# Reshaping a nanobody against a DUF2283 protein

A tyrosine lies among aliphatic and acidic side chains on the strands of the target, a DUF2283 domain-containing protein from an Actinomycetes bacterium. The binder facing it is a 125-residue nanobody. All structures and outcomes here are computed, so even a believable binding effect remains an unmeasured prediction.

Target: MSTFTLEPELGVAYFKFSESKIDRTVELNPDLNIDLDADGKPVGIEFLRSSPTVPFDRLRDEFAFKLSELDLIRRVLPTI

Starting nanobody: QVQLVESGGGVVQPGRSLRLSCAASGSISSFLVIGWYRQAPGKQRELVASINQPGDIINYADSVKGRFTISRDNSKNTMYLQMNSLKPEDTAVYYCYALDRSLFRSGNRPESDYWGQGTQVTVSS

Numbering runs sequentially along each chain, without an antibody scheme. Every replacement is in the nanobody, and each mutant is built on and compared with the current lead, initially the starting design.

## F104->S

F104->S is expected to reduce affinity sharply. The CDR3 phenylalanine lies across target T5, E7, V12, A13 and Y14, whereas the serine mutant has no reliable docked position. A small polar side chain probably cannot cover this broad patch.

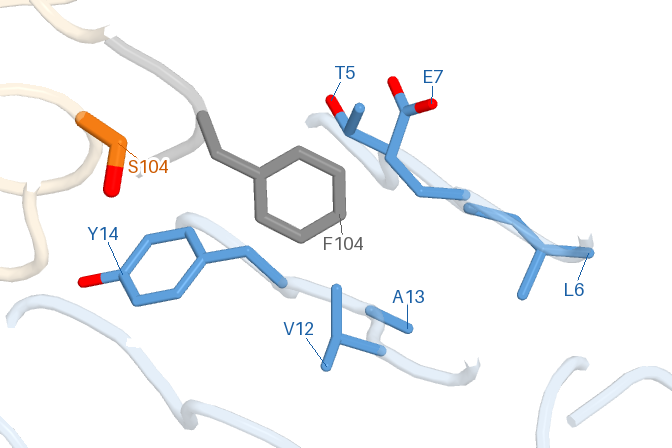
F104->S beside target T5, L6, E7, V12, A13 and Y14, with the old side chain gray, the new one orange and target residues blue. Each close-up shows one of several predicted models, with close polar atoms joined by dashes; the discussion ignores those that don't recur across predictions.

## Y97->E

The Y97->E mutant ranks far worse. In CDR3, Y97 rests against target L10; with glutamate, the complex cannot be modelled confidently. Putting a charge against leucine, near the acidic target E9, is a likely cause.

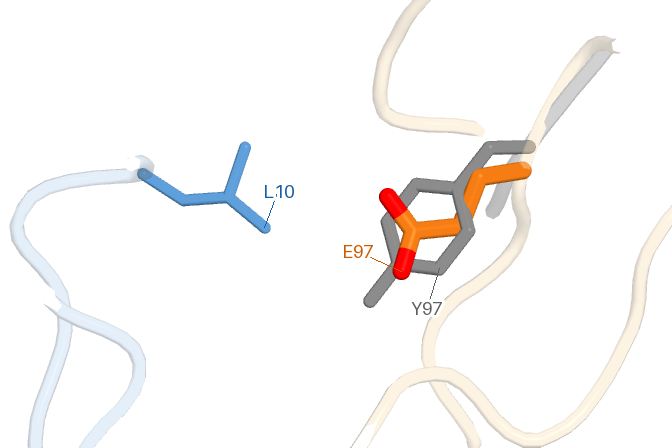
Y97->E near target L10, with the mutant laid onto the earlier design's pose.

## R101->P and R105->L

Together, R101->P and R105->L are expected to give a much weaker binder. Both CDR3 arginines form salt bridges with target E46. R105 also pairs with target D35, hydrogen-bonds to T25 and packs against Y14 and I22. The mutant lacks both charges and has no dependable pose, though this pairing cannot apportion the blame.

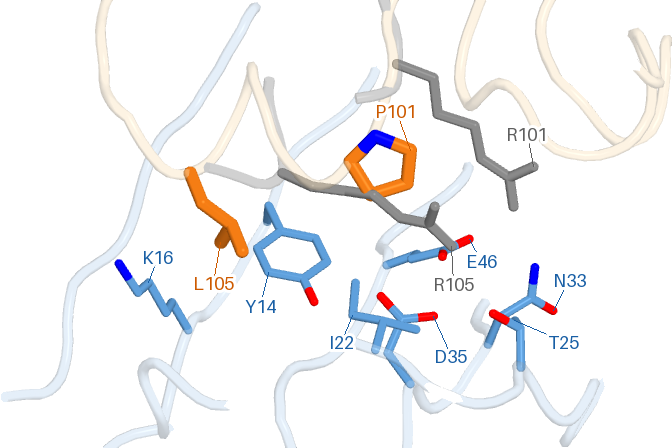
R101->P and R105->L with target Y14, K16, I22, T25, N33, D35 and E46.

## P54->V and S106->G

Combining P54->V and S106->G ranks better, and both are carried forward. Neither proline nor valine at CDR2 position 54 holds a steady contact, and CDR3 position 106 only grazes target K16 before and after. Nanobody F104, however, now reaches target L6. Altered loop flexibility may help, but neither replacement can be credited alone.

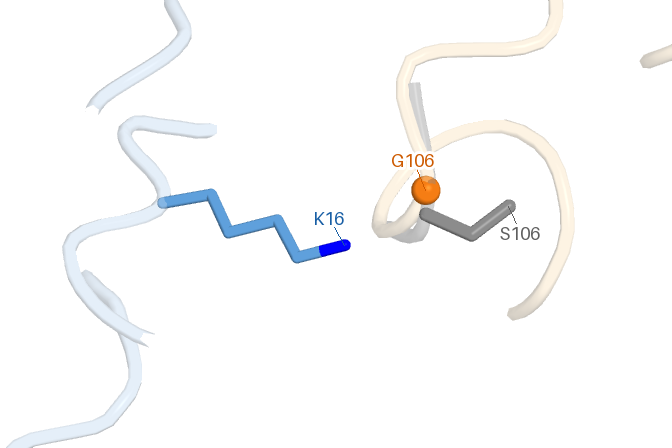
S106->G beside target K16.

## R101->L

Alone, R101->L is expected to reduce affinity greatly. The salt bridge to target E46 is gone, and no convincing pose emerges. Leucine keeps some of arginine's hydrocarbon bulk, so the missing charge is the likely problem.

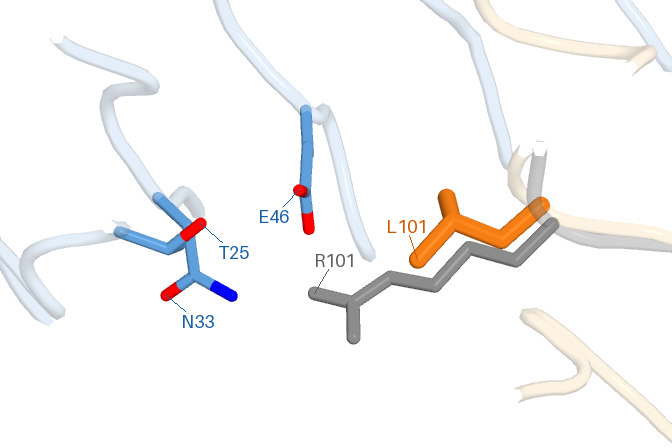
R101->L with target T25, N33 and E46.

## R105->I

R105->I ranks far below the current lead. Isoleucine still touches target Y14 but gives up I22, the T25 hydrogen bond and the salt bridges to D35 and E46. Packing on the tyrosine alone seems a poor substitute for arginine's reach and charge.

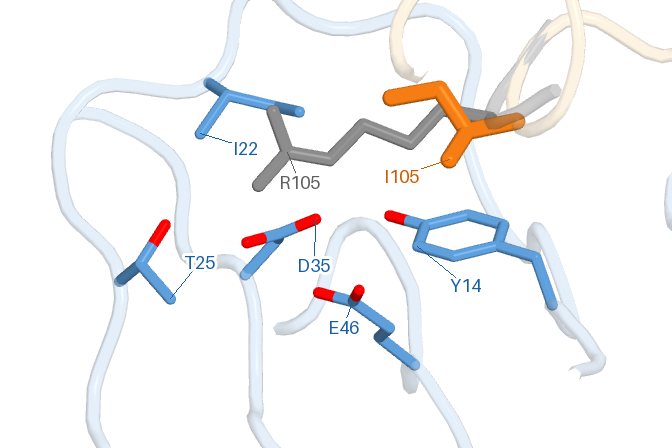
R105->I with target Y14, I22, T25, D35 and E46.

## G107->N

With G107->N, the nanobody is expected to be a weaker binder. The CDR3 glycine merely brushes target T5, while asparagine hydrogen-bonds to it. Yet nanobody F104 loses target L6 and E7, and framework Y37 loses a hydrogen bond to target E9. The new bond may come at the cost of seating the loop less well.

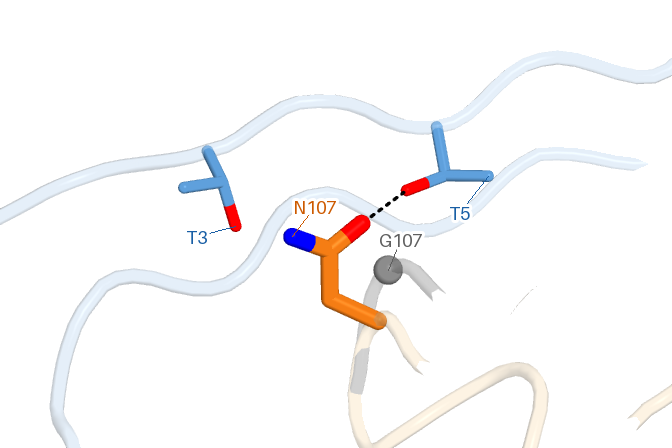
G107->N near target T3 and T5.

## L32->H

A large drop in affinity is expected from L32->H. The CDR1 leucine packs against target V12, and the histidine mutant finds no trustworthy placement. A polar ring probably suits this nonpolar contact poorly.

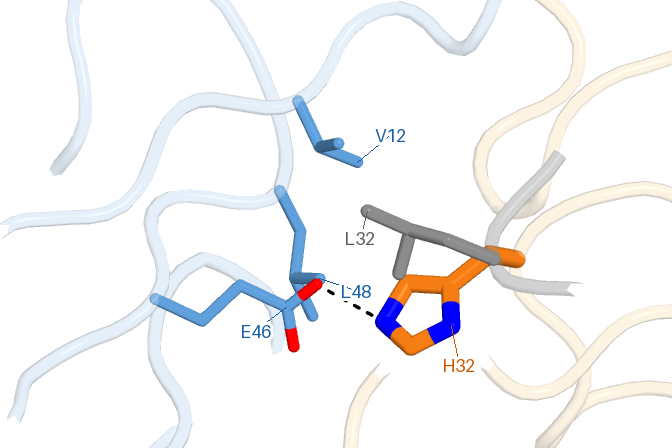
L32->H with target V12, E46 and L48.

## R101->L and R109->I

The mutant carrying R101->L and R109->I ranks far worse, and its pose is uncertain. Besides the R101 bridge to target E46, it removes CDR3 R109, which pairs with target E7 and lies against T5. Since R101->L alone already ranks far worse, the cost of losing R109 remains unknown.

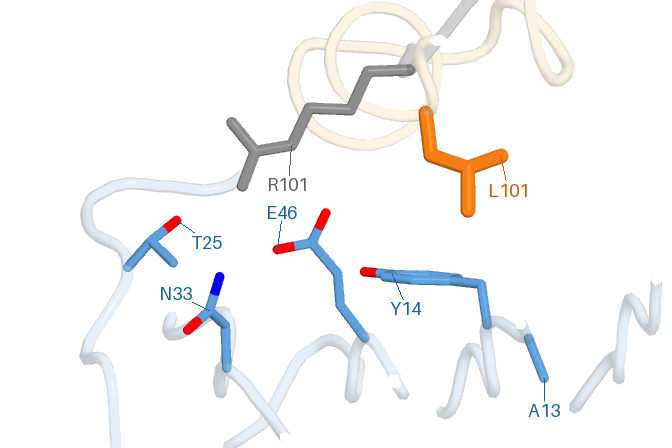
R101->L with target A13, Y14, T25, N33 and E46.

## V33->L

V33->L is expected to make a much weaker binder. Both side chains at this CDR1 position touch target L10 and V12, although nanobody F104 loses target L6 in the mutant. Leucine may crowd a snug space, but the contacts hardly explain so large an effect.

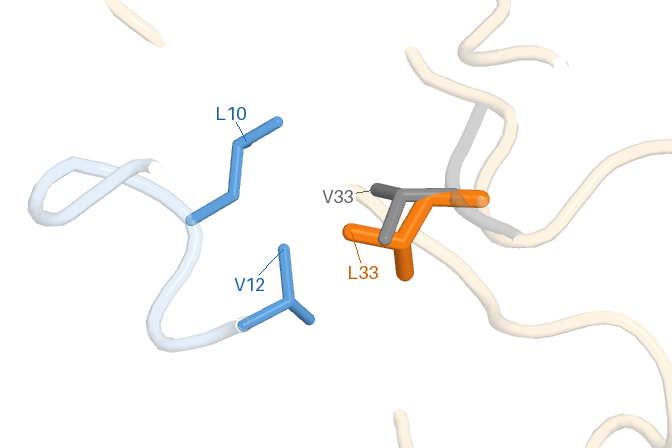
V33->L against target L10 and V12.

## R105->W

R105->W ranks much worse. Tryptophan packs against target T5, E7, V12 and Y14 and hydrogen-bonds to E46 and, through backbone, K16, but arginine's salt bridges are lost. The nanobody also shifts: framework L47 leaves target E9 and L10, and Y37 releases target E9. These new contacts apparently cannot repay what is lost.

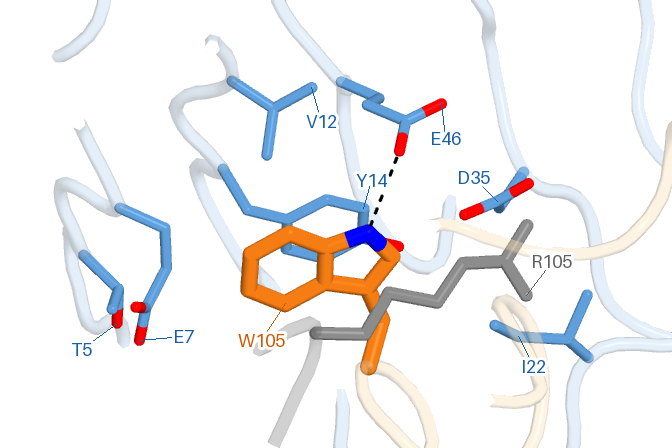
R105->W with target T5, E7, V12, Y14, I22, D35 and E46.

## R105->L

By itself, R105->L is expected to reduce affinity severely. Leucine cannot reproduce arginine's bonds to target T25, D35 and E46, and no credible pose results. Like isoleucine and tryptophan, it points to a need for a long, positively charged side chain.

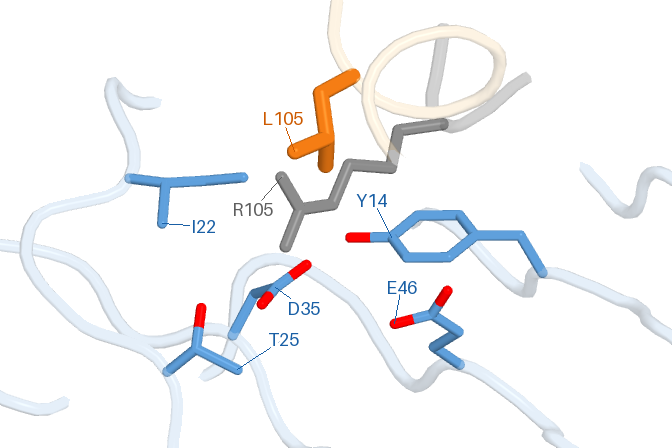
R105->L with target Y14, I22, T25, D35 and E46.

## N52->L

N52->L is expected to enhance affinity and joins the current lead. The CDR2 asparagine has no stable partner, whereas leucine meets target L48, as does nanobody V54 now. Meanwhile, nanobody I57 loses target L48 and R49, and R105 loses its bridge to target E46. The added nonpolar packing plausibly outweighs these losses.

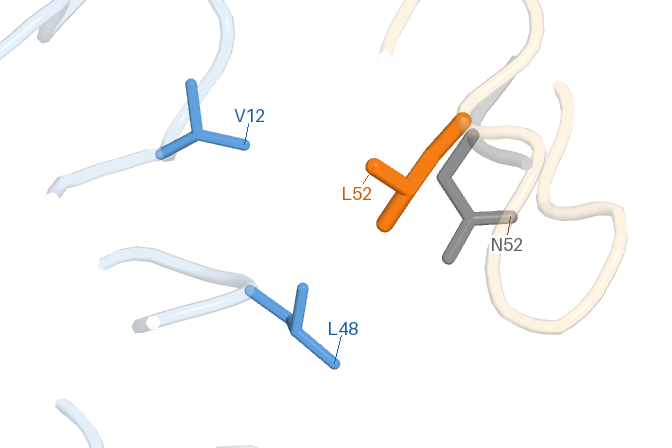
N52->L near target V12 and L48.

## L32->F

The L32->F mutant ranks worse. Phenylalanine keeps target V12 and adds E46 and L48. Elsewhere, nanobody L52 reaches target V12, L47 gains a backbone hydrogen bond to target E9 and R105 regains its E46 bridge, while R109 loses a hydrogen bond to the target L6 backbone. The contacts do not explain the decline, though neither ring tried here matches leucine.

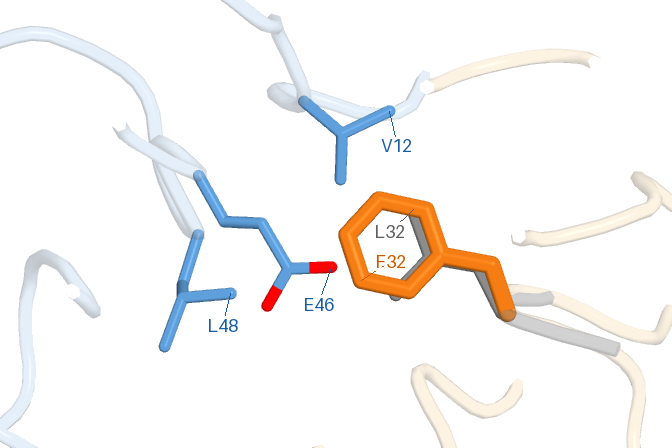
L32->F with target V12, E46 and L48.

## Y97->F

Y97->F is expected to yield a weaker binder. Either ring packs against target L10, so the contacts leave the difference unexplained. The tyrosine hydroxyl may contribute in some less direct way.

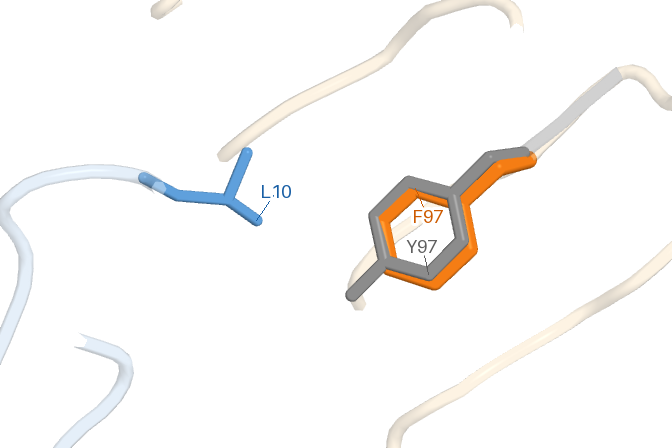
Y97->F against target L10.

## L52->V

L52->V ranks better and is kept. Leucine touches only target L48, while valine touches both L48 and V12. Nanobody V33 gains target V12 and I57 recovers target L48 and R49, although R109 loses its hydrogen bond to the target L6 backbone. The shorter side chain seems to preserve nonpolar contact while letting its neighbors settle closer.

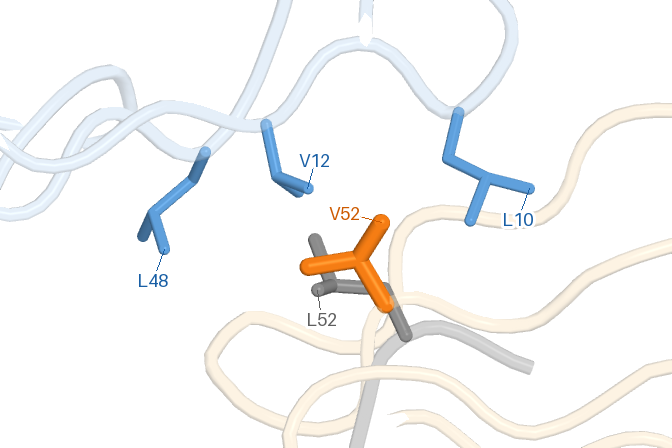
L52->V with target L10, V12 and L48.

## R101->F

For R101->F, the expectation is a far weaker binder. The ring cannot form arginine's salt bridge to target E46, and the docking becomes unreliable. As with leucine, hydrophobic bulk appears unable to replace the charge.

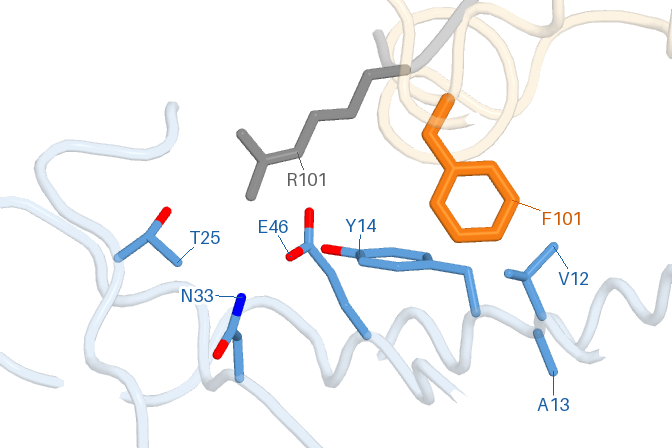
R101->F with target V12, A13, Y14, T25, N33 and E46.

## The final design

The best design overall carries N52->V, P54->V and S106->G. It ranks far better than the start and has a confidently predicted interface, including the R105 bridge to target E46.

Final nanobody: QVQLVESGGGVVQPGRSLRLSCAASGSISSFLVIGWYRQAPGKQRELVASIVQVGDIINYADSVKGRFTISRDNSKNTMYLQMNSLKPEDTAVYYCYALDRSLFRGGNRPESDYWGQGTQVTVSS

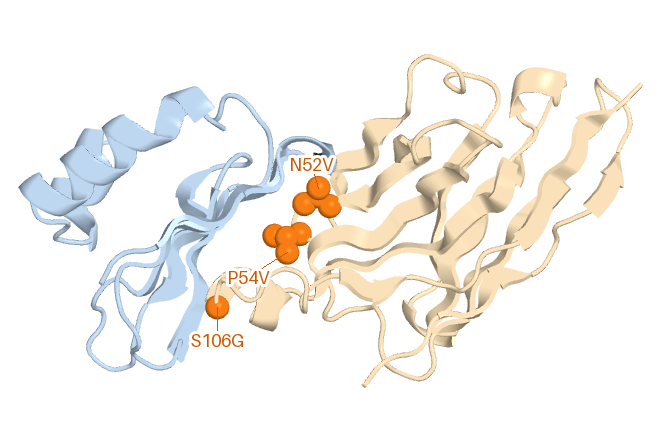
The whole final complex, with the target pale blue, the nanobody pale orange and side chains that differ from the start as orange spheres.

## What this target wants

The predictions favor a CDR3 that combines an aromatic ring with positive charge. Nanobody F104 covers the target strands around V12 and Y14, R101 pairs with target E46, and R105 bridges target D35 and E46. Nanobody R109 pairs with target E7, but is never tested alone.

Against target L10, V12 and L48, the models prefer modest aliphatic side chains: leucine at nanobody position 32 and valine at 33 and 52. Tyrosine is the preferred residue at 97, and glycine at 107. Valine at 54 and glycine at 106 are supported only as a pair.

The predictions argue against hydrophobic substitutes for R101 or R105, a small polar residue at 104, an acid at 97 and extra bulk at 32 or 33. An added contact is worth judging by what it displaces elsewhere in the interface.